Q: The target is acylphosphatase from Pezizomycotina: MSNLKRIAFTVHGTVQGVGFRAFVQRKASHYGITGYVKNTSDGKVAGEAQGDPDSLKKLTADLNSGPRSAHVVKVETKELQPKEGERSFEA
The starting binder is an antibody Fv: VH: EVKLVESGGGLVAPGGSLKLSCAASGFTFSDSDMSWVRQTPEKRLEWVAYITSDGDNTYYPDTVKGRFTISRDNAKNTLYLQMSSLKSEDTAIYYCIRFDDDSAYWGQGTTLTVSS VL: DVLMTQTPLSLPVSLGDQASISCRSSQTFLNSNGKNYVEWYLQKPGQSPKLLIYRNSNRASGVPDRFSGSGSGTDFTLKISRVEAEDLGVYYCFQIFNFKYTFGGGTKLEIK

The two are predicted to dock like this:
Amino acid sequence: MSNLKRIAFTVHGTVQGVGFRAFVQRKASHYGITGYVKNTSDGKVAGEAQGDPDSLKKLTADLNSGPRSAHVVKVETKELQPKEGERSFEA
Amino acid sequence: EVKLVESGGGLVAPGGSLKLSCAASGFTFSDSDMSWVRQTPEKRLEWVAYITSDGDNTYYPDTVKGRFTISRDNAKNTLYLQMSSLKSEDTAIYYCIRFDDDSAYWGQGTTLTVSS
Amino acid sequence: DVLMTQTPLSLPVSLGDQASISCRSSQTFLNSNGKNYVEWYLQKPGQSPKLLIYRNSNRASGVPDRFSGSGSGTDFTLKISRVEAEDLGVYYCFQIFNFKYTFGGGTKLEIK
């Protein structure tokens, strides 16, 4: 519990309409990561993820790969302050 | 186990219409994107349609755009392909497909023959 | 438009030989990982296609280790180190890019 990290992420490319949010939710849930993911109005996928640093590295690698139908050009991340009491990853 | 069962194929005259169905089980259908792929008599595989899990986005190649409509009923775990203005070139085995992250699940196919 | 060109169209072999099938993509764009991703399918007579290889080189569950995939950029290869009778059928390469789901034309593997 004491070493939770939180990141904001933004995924660029052909990333909407390709099952990206469901993909992220499955990976995050598998790794025990909490947070959310959404489509943005400018065609990106963005959200926040909280968990242990190793799990966040795994999730970040998955964001760079994307689901099968996606074409990921770039993933940007920014460190945030952790939140208390978050129990799920919402999509 | 994932199970995809296509139905509704048959013999249709050129210009006709036909609706294919695919019954899905063994996975959470409403969480899965789905696709139709056809195999021509020459054994070429051609993508036909794609639909997102919530049904909000659909995509088609130019060869069928405007003639084919993919849809889904998540309450019935069923995928559909409505085909109209059929041409002899549409003769094929039509497969219902779930593309998972590291696997692909194909049904056994249903055959459409477009012949005068 | 993306084209996937397979060679050869037909590949007669003897049992136990190595077989090699090539696939070339007209797509030149790369993912953020610096890679294009190709899949390989086998369709045995009377069956639906089944996934052999995904993301260039990963074997799908239950696929024997005599199958290997390699390649990068626009050129990809499937190798079978020791052909067995159950390997006969038509092999397809496959790529997804920008909602274009493109199959190669197929390579028929057959015994001499």
């Amino acid at each position: 519990m004491s070493n939770l990290k939180r990141i904001a992420f933004t995924v660029h490319g052909t990333v909407q309409g390709v099952g990206f949010r469901a993909f992220v939710q499955r990976k995050a849930s598998h790794y025990g990561i909490t947070g959310y993911v959404k489509n943005t109005s400018d065609g990106k996928v963005a959200g926040e993820a909280q968990g242990d640093p190793d799990s966040l590295k795994k999730l970040t690698a998955d964001l760079n790969s994307g689901p099968r139908s996606a074409h990921v050009v770039k993933v940007e991340t920014k460190e945030l302050q952790p939140k208390e009491g978050e129990r799920s990853f919402e999509a | 186990e994932v199970k995809l069962v296509e139905s509704g194929g048959g013999l249709v005259a050129p210009g006709g219409s036909l609706k294919l169905s695919c019954a899905a089980s063994g996975f959470t259908f409403s969480d899965s994107d789905m696709s139709w792929v056809r195999q021509t008599p020459e054994k070429r595989l051609e993508w036909v349609a794609y639909i997102t899990s919530d049904g909000d986005n659909t995509y088609y190649p130019d060869t069928v755009k405007g003639r084919f409509t993919i849809s889904r009923d998540n309450a019935k775990n069923t995928l559909y392909l409505q085909m109209s203005s059929l041409k002899s070139e549409d003769t094929a085995i039509y497969y219902c497909i779930r593309f998972d992250d590291d696997s692909a699940y194909w049904g056994q196919g249903t055959t459409l023959t477009v012949s005068s | 438009d993306v084209l996937m060109t397979q060679t050869p169209l037909s590949l007669p072999v003897s049992l136990g030989d190595q077989a090699s099938i090539s696939c070339r993509s007209s797509q030149t764009f790369l993912n953020s990982n610096g890679k294009n991703y190709v899949e390989w399918y086998l369709q045995k007579p009377g069956q639906s296609p089944k996934l052999l290889i995904y993301r260039n080189s990963n074997r799908a569950s239950g696929v024997p280790d005599r199958f290997s995939g390699s390649g990068s950029g626009t050129d990809f290869t499937l190798k079978i180190s020791r052909v067995e009778a159950e390997d006969l059928g038509v092999y397809y390469c496959f790529q997804i890019f920008n909602f274009k789901y493109t199959f190669g034309g197929g390579t028929k593997l057959e015994i001499k």
How does it sit?

A: No binder here has been made or tested, so structures and outcomes alike are predictions. Numbering runs sequentially along each chain. VL CDR1 lies against the target's N64, S65 and H71 to V73, while VL CDR3 reaches T14, V18 and R68 to H71. VH CDR2 covers target G17, and VH CDR3 meets F23, R26 and R68. This design is the current lead until a mutant beats it.

Q: Take D to Q at position 33, Y to F at 50 and D to H at 101 in VH, with I to P at VL 96. Is this mutant predicted to be stickier?

A: No, far less sticky, and it has no reliable pose. In the lead, VH D101 forms a salt bridge with target R26 and rests against F23, while VL I96 lies against R68 and S69. VH D33 and Y50 only graze the target. Histidine gives up the negative charge and proline may distort CDR3, so either could be responsible.

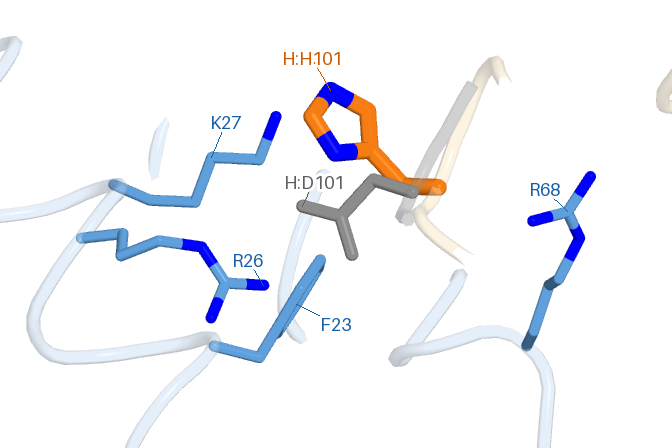
VH D to H at position 101, overlaid on the lead's pose near target F23, R26, K27 and R68, with the old side chain gray, the new orange and the target blue. Only one of the repeated predictions is pictured each time, with dashes for its possible hydrogen bonds; only those that persist from model to model count as bonds in the text.

Q: Could D to E at VH position 101, with F to L at VL 97, cost some predicted grip?

A: Yes, the predicted grip loosens, and the pose is uncertain. Glutamate keeps the charge but may be too long to meet target R26 as aspartate does. Leucine also removes the aromatic ring that lies against target H71.

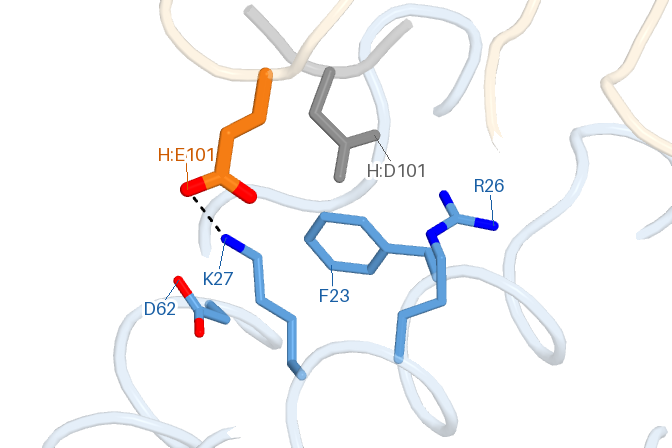
VH D to E at position 101, with target F23, R26, K27 and D62.

Q: Which way does predicted affinity move with D to E at VH position 101 and N to G at VL 31?

A: Downward, with no dependable pose. Glycine cannot make the hydrogen bond from VL N31 to target H71. Both glutamate mutants fall short, which casts suspicion on VH E101 without isolating it.

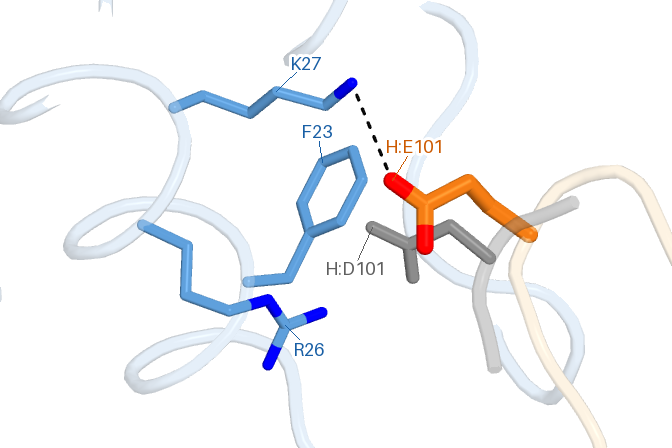
VH D to E at position 101, near target F23, R26 and K27.

Q: With F to E at VH position 99, plus S to A at 32 and N to H at 98 in VL, is the binder expected to engage more strongly?

A: No, less strongly. In the lead, VH F99 lies against target R68, VL S32 hydrogen-bonds to N64 and the V72 backbone, and VL N98 bonds to T14. The mutant's placement is too uncertain to show what goes missing.

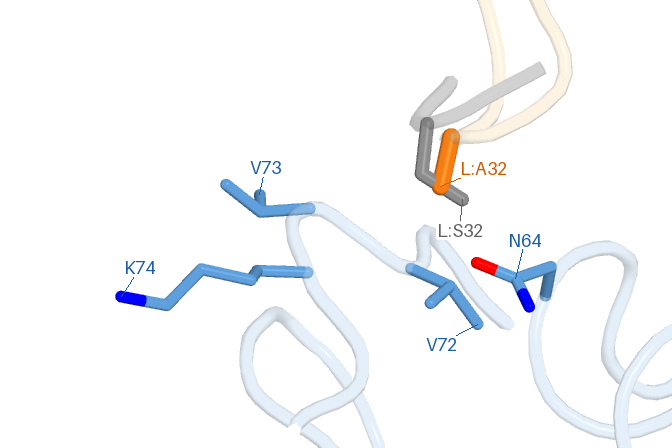
VL S to A at position 32, beside target N64, V72, V73 and K74.

Q: Do S to Y at position 32, Y to R at 37 and I to L at 96, all in VL, make it stickier in the prediction?

A: No, much less sticky, with no settled pose. Tyrosine may crowd the spot by target V72 and V73 where serine fits. Arginine adds positive charge where VL Y37 brushes target S65, and leucine reshapes the contact with R68 and S69.

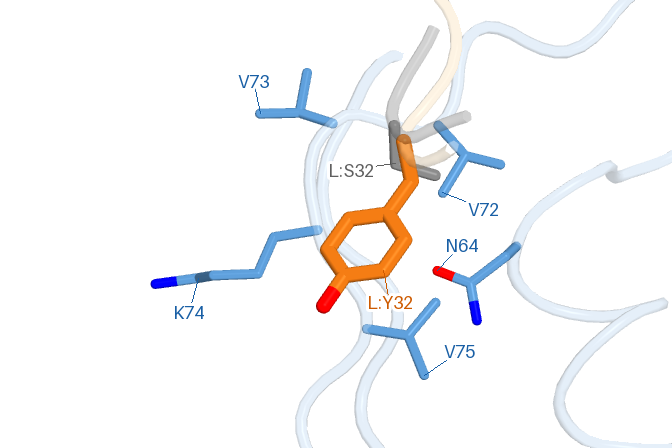
VL S to Y at position 32, with target N64 and V72 to V75.

Q: Could Y to F at position 50 and D to Y at 101 in VH, with F to Y at VL 97, weaken the modelled grip?

A: Yes, the modelled grip loosens, and the pose is unresolved. Two mutations merely remove or add a hydroxyl. The likelier cause is VH Y101, which is bulky and cannot form a salt bridge with target R26.

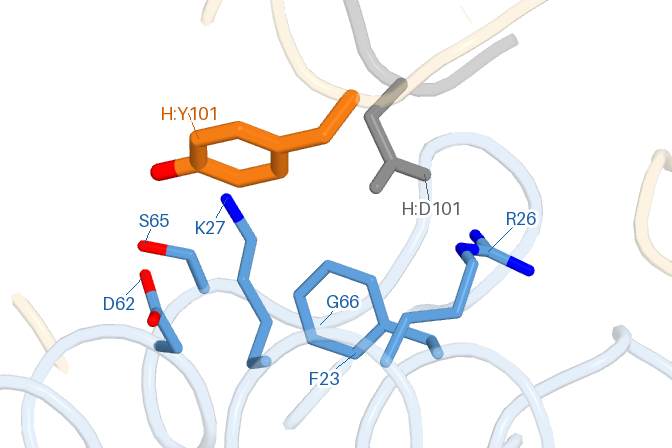
VH D to Y at position 101, among target F23, R26, K27 and S65.

Q: Where does predicted affinity go with D to G at position 31 and S to L at 103 in VH, plus N to D at 31 and S to Y at 32 in VL?

A: It stays about level, so the lead stands, although the mutant sits differently. VL Y32 leans on target G13 and V73, giving up serine's bonds to N64 and V72. VL D31 loses the bond to H71, and VH L103 the backbone bond to R68. In return, the VH G31 backbone bonds to target R26, and VH D100 forms a salt bridge with it. Gains and losses appear to cancel.

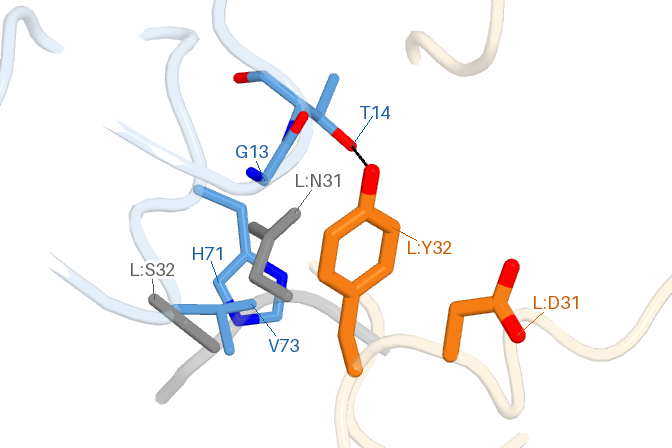
VL S to Y at position 32 and N to D at 31, with the old binder overlaid on the new pose near target G13, T14, H71 and V73.

Q: Will D to S at position 31, Y to F at 50 and D to T at 101, all in VH, give stronger computed engagement?

A: No, weaker computed engagement, without a trustworthy pose. VH D31 only skims target R26, whereas D101 pairs with it. Threonine is close to aspartate in size but neutral, so lost charge is a plausible cause.

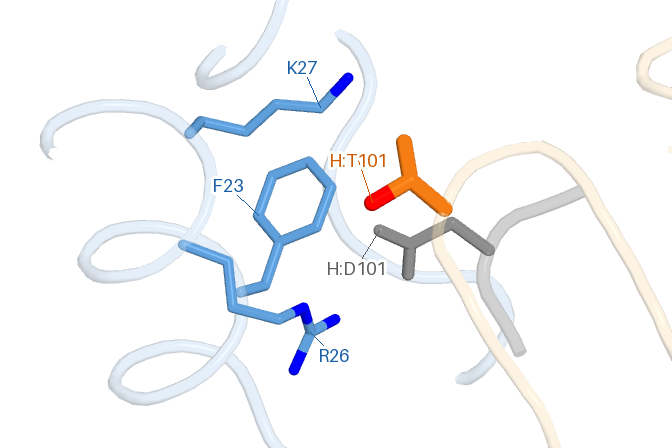
VH D to T at position 101, facing target F23, R26 and K27.

Q: Are S to A at position 32, N to H at 33 and F to Y at 97, all in VL, predicted to make it stickier?

A: Yes, stickier, and this becomes the current lead. VL A32 loses serine's hydrogen bonds to target N64 but nestles against N64, V72 and V73, keeping the backbone bond to V72. VL H33 retains the bond to S65 and adds close contact with N64 and S65. VL Y97 lies against H71 as phenylalanine does. A snugger fit at the helix may explain the gain, though no mutation is isolated.

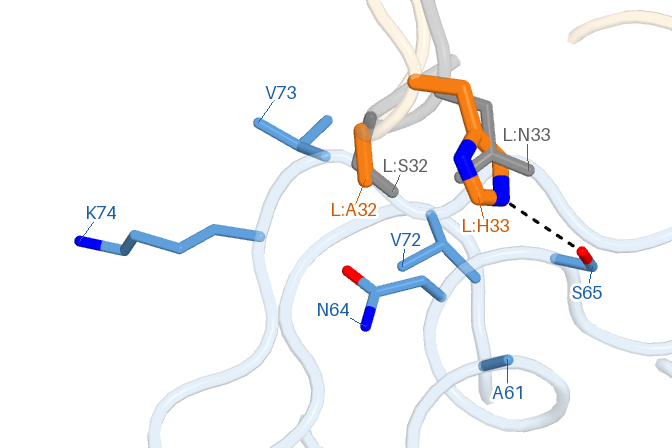
VL S to A at position 32 and N to H at 33, with target N64, S65, V72 and V73.

Q: Could Y to Q at VH position 50, with L to I at VL 30, cost this lead some predicted grip?

A: Yes, the predicted grip loosens. In this lead VH Y50 hydrogen-bonds to target S69, but glutamine rests against G17 instead, and the pose shifts. VL I30 gains a backbone bond to target H71, and VH D33 bonds to the G17 and V18 backbone. That apparently fails to offset what VH D31, T52 and N57 lose at target R26, V18 and G17.

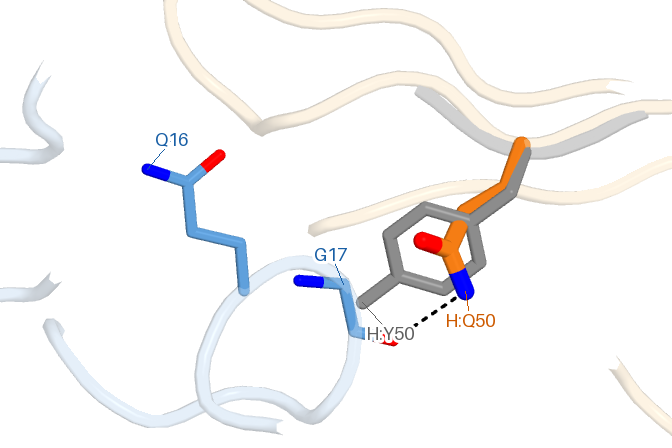
VH Y to Q at position 50, with the old binder overlaid on the new pose beside target Q16 and G17.

Q: Which direction does modelled affinity take with Y to W at position 37 and N to H at 98 in VL?

A: Upward, and both mutations join the current lead. VL Y37 has no steady contact, while the larger tryptophan reaches target S65. VL H98 turns a faint touch on T14 into a hydrogen bond, and VL H33 gains a bond to the N64 backbone. These seem to outweigh losing the VH D101 salt bridge to R26 and the VL A32 contact with N64.

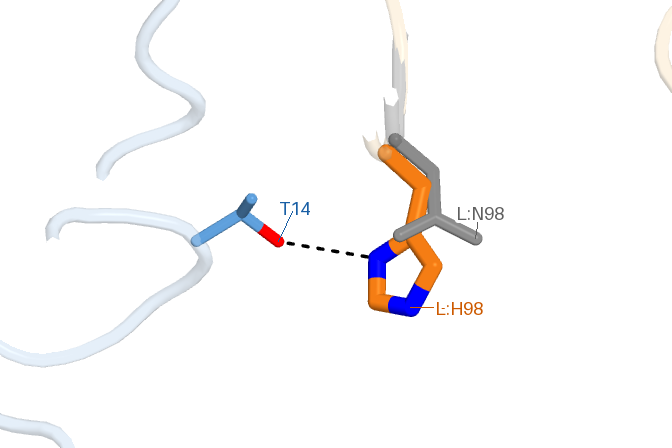
VL N to H at position 98, beside target T14.

Q: With D to S at VH position 102, plus W to F at 37 and E to D at 39 in VL, is it expected to engage more strongly?

A: No, far less strongly, and no clear pose emerges. VL E39 forms a salt bridge with target R68, which the shorter aspartate may not reach. Phenylalanine offers S65 less surface than tryptophan, and VH D102 has no steady contact to lose.

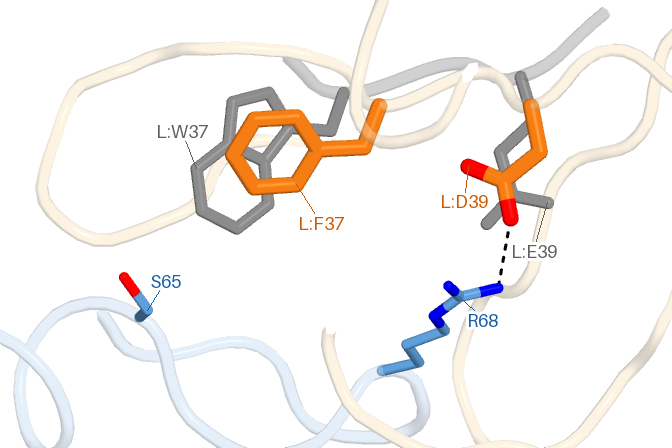
VL E to D at position 39 and W to F at 37, with target S65 and R68.

Q: Do F to L at VH position 99, plus I to N at 96 and Y to E at 97 in VL, make it stickier in the model?

A: No, much less sticky, and its placement is doubtful. VH F99 and VL I96 flank target R68, and VL Y97 lies against H71. Making both VL residues polar probably removes useful nonpolar packing.

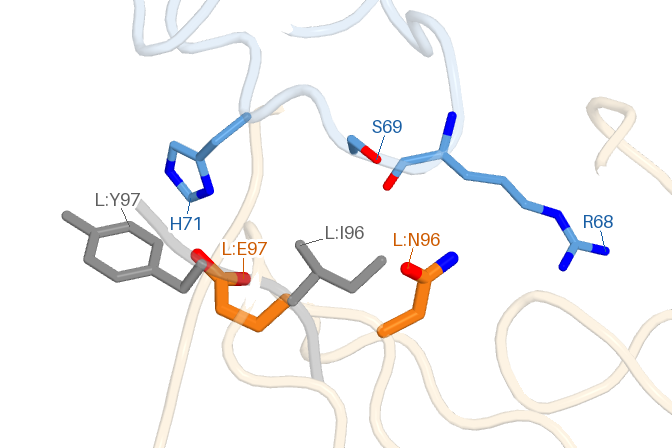
VL I to N at position 96 and Y to E at 97, near target R68, S69 and H71.

Q: Could F to E at position 99 and D to W at 100 in VH, with L to S at 30 and Y to K at 97 in VL, cost some computed grip?

A: Yes, the computed grip loosens greatly, leaving no credible pose. Bulky tryptophan may disturb the backbone bond from VH D100 to target R68, next to the altered VH 99. Lysine removes the ring against H71, which VL L30 only brushes. The causes cannot be separated.

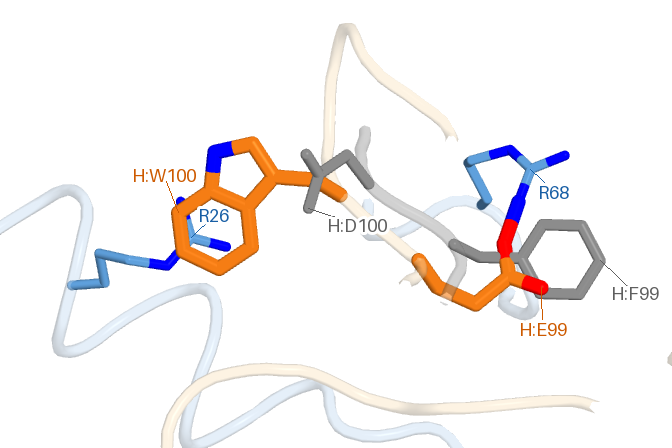
VH D to W at position 100 and F to E at 99, with target R26 and R68.

Q: Which way does predicted affinity move with D to E at position 33, Y to F at 50 and F to E at 99 in VH, plus F to M at VL 99?

A: Upward, making this the current lead. VH E99 replaces packing against target R68 with a salt bridge. VH F50 trades its hydrogen bond to S69 for close contact, VL M99 moves from T14 and V18 to V18 and S69, and VH E33 stays peripheral. VH D101 regains its bridge to R26 and bonds to the R68 backbone, while VH D100 and S103 lose their bonds to R68. The added charge pairing may help, but VH E99 also appears in weaker mutants, so context seems to matter.

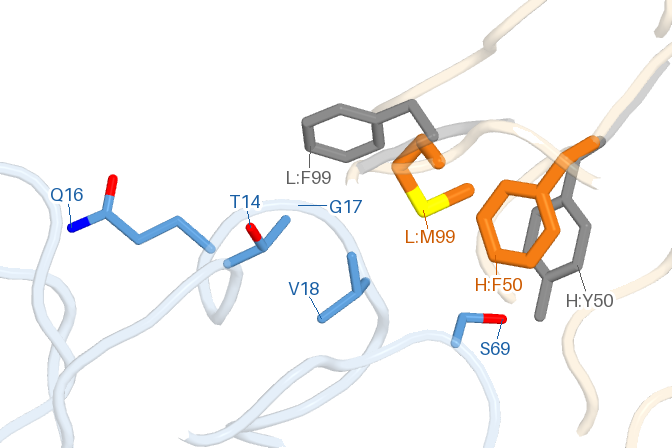
VL F to M at position 99 and VH Y to F at 50, with target T14, G17, V18 and S69.

Q: Which design is best overall?

A: That lead, which has a confidently modelled interface and is predicted to bind far better than the start: VH: EVKLVESGGGLVAPGGSLKLSCAASGFTFSDSEMSWVRQTPEKRLEWVAFITSDGDNTYYPDTVKGRFTISRDNAKNTLYLQMSSLKSEDTAIYYCIREDDDSAYWGQGTTLTVSS VL: DVLMTQTPLSLPVSLGDQASISCRSSQTFLNAHGKNWVEWYLQKPGQSPKLLIYRNSNRASGVPDRFSGSGSGTDFTLKISRVEAEDLGVYYCFQIYHMKYTFGGGTKLEIK

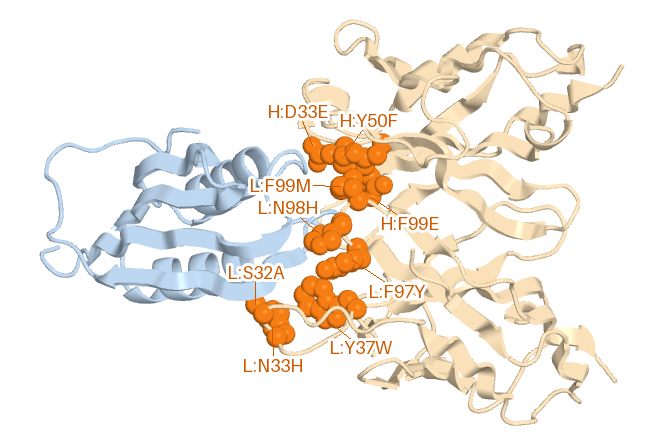
The whole final complex, with the target pale blue, the binder pale orange and side chains that differ from the start as orange spheres.

Q: What does this target want from a binder?

A: The predictions favor surrounding target R68 with acids, VL E39 and VH E99, backed by VL Y41, F94 and I96. They favor aspartate at VH 101, by target F23, R26 and K27: every mutant replacing it does worse, though always alongside other mutations. A small residue at VL 32 suits target V72 and V73, with VL H33 and W37 covering N64 and S65. An aromatic VL 97 suits target H71, VL H98 bonds to T14, and VH F50 and VL M99 cover the V18 and S69 patch.

They disfavor mutants that shorten VL E39, replace VL I96 or remove the ring at VL 97. Combinations matter, however: VH E99, VL A32 and VL H98 lower predicted binding when added together to the start, yet all belong to the best design.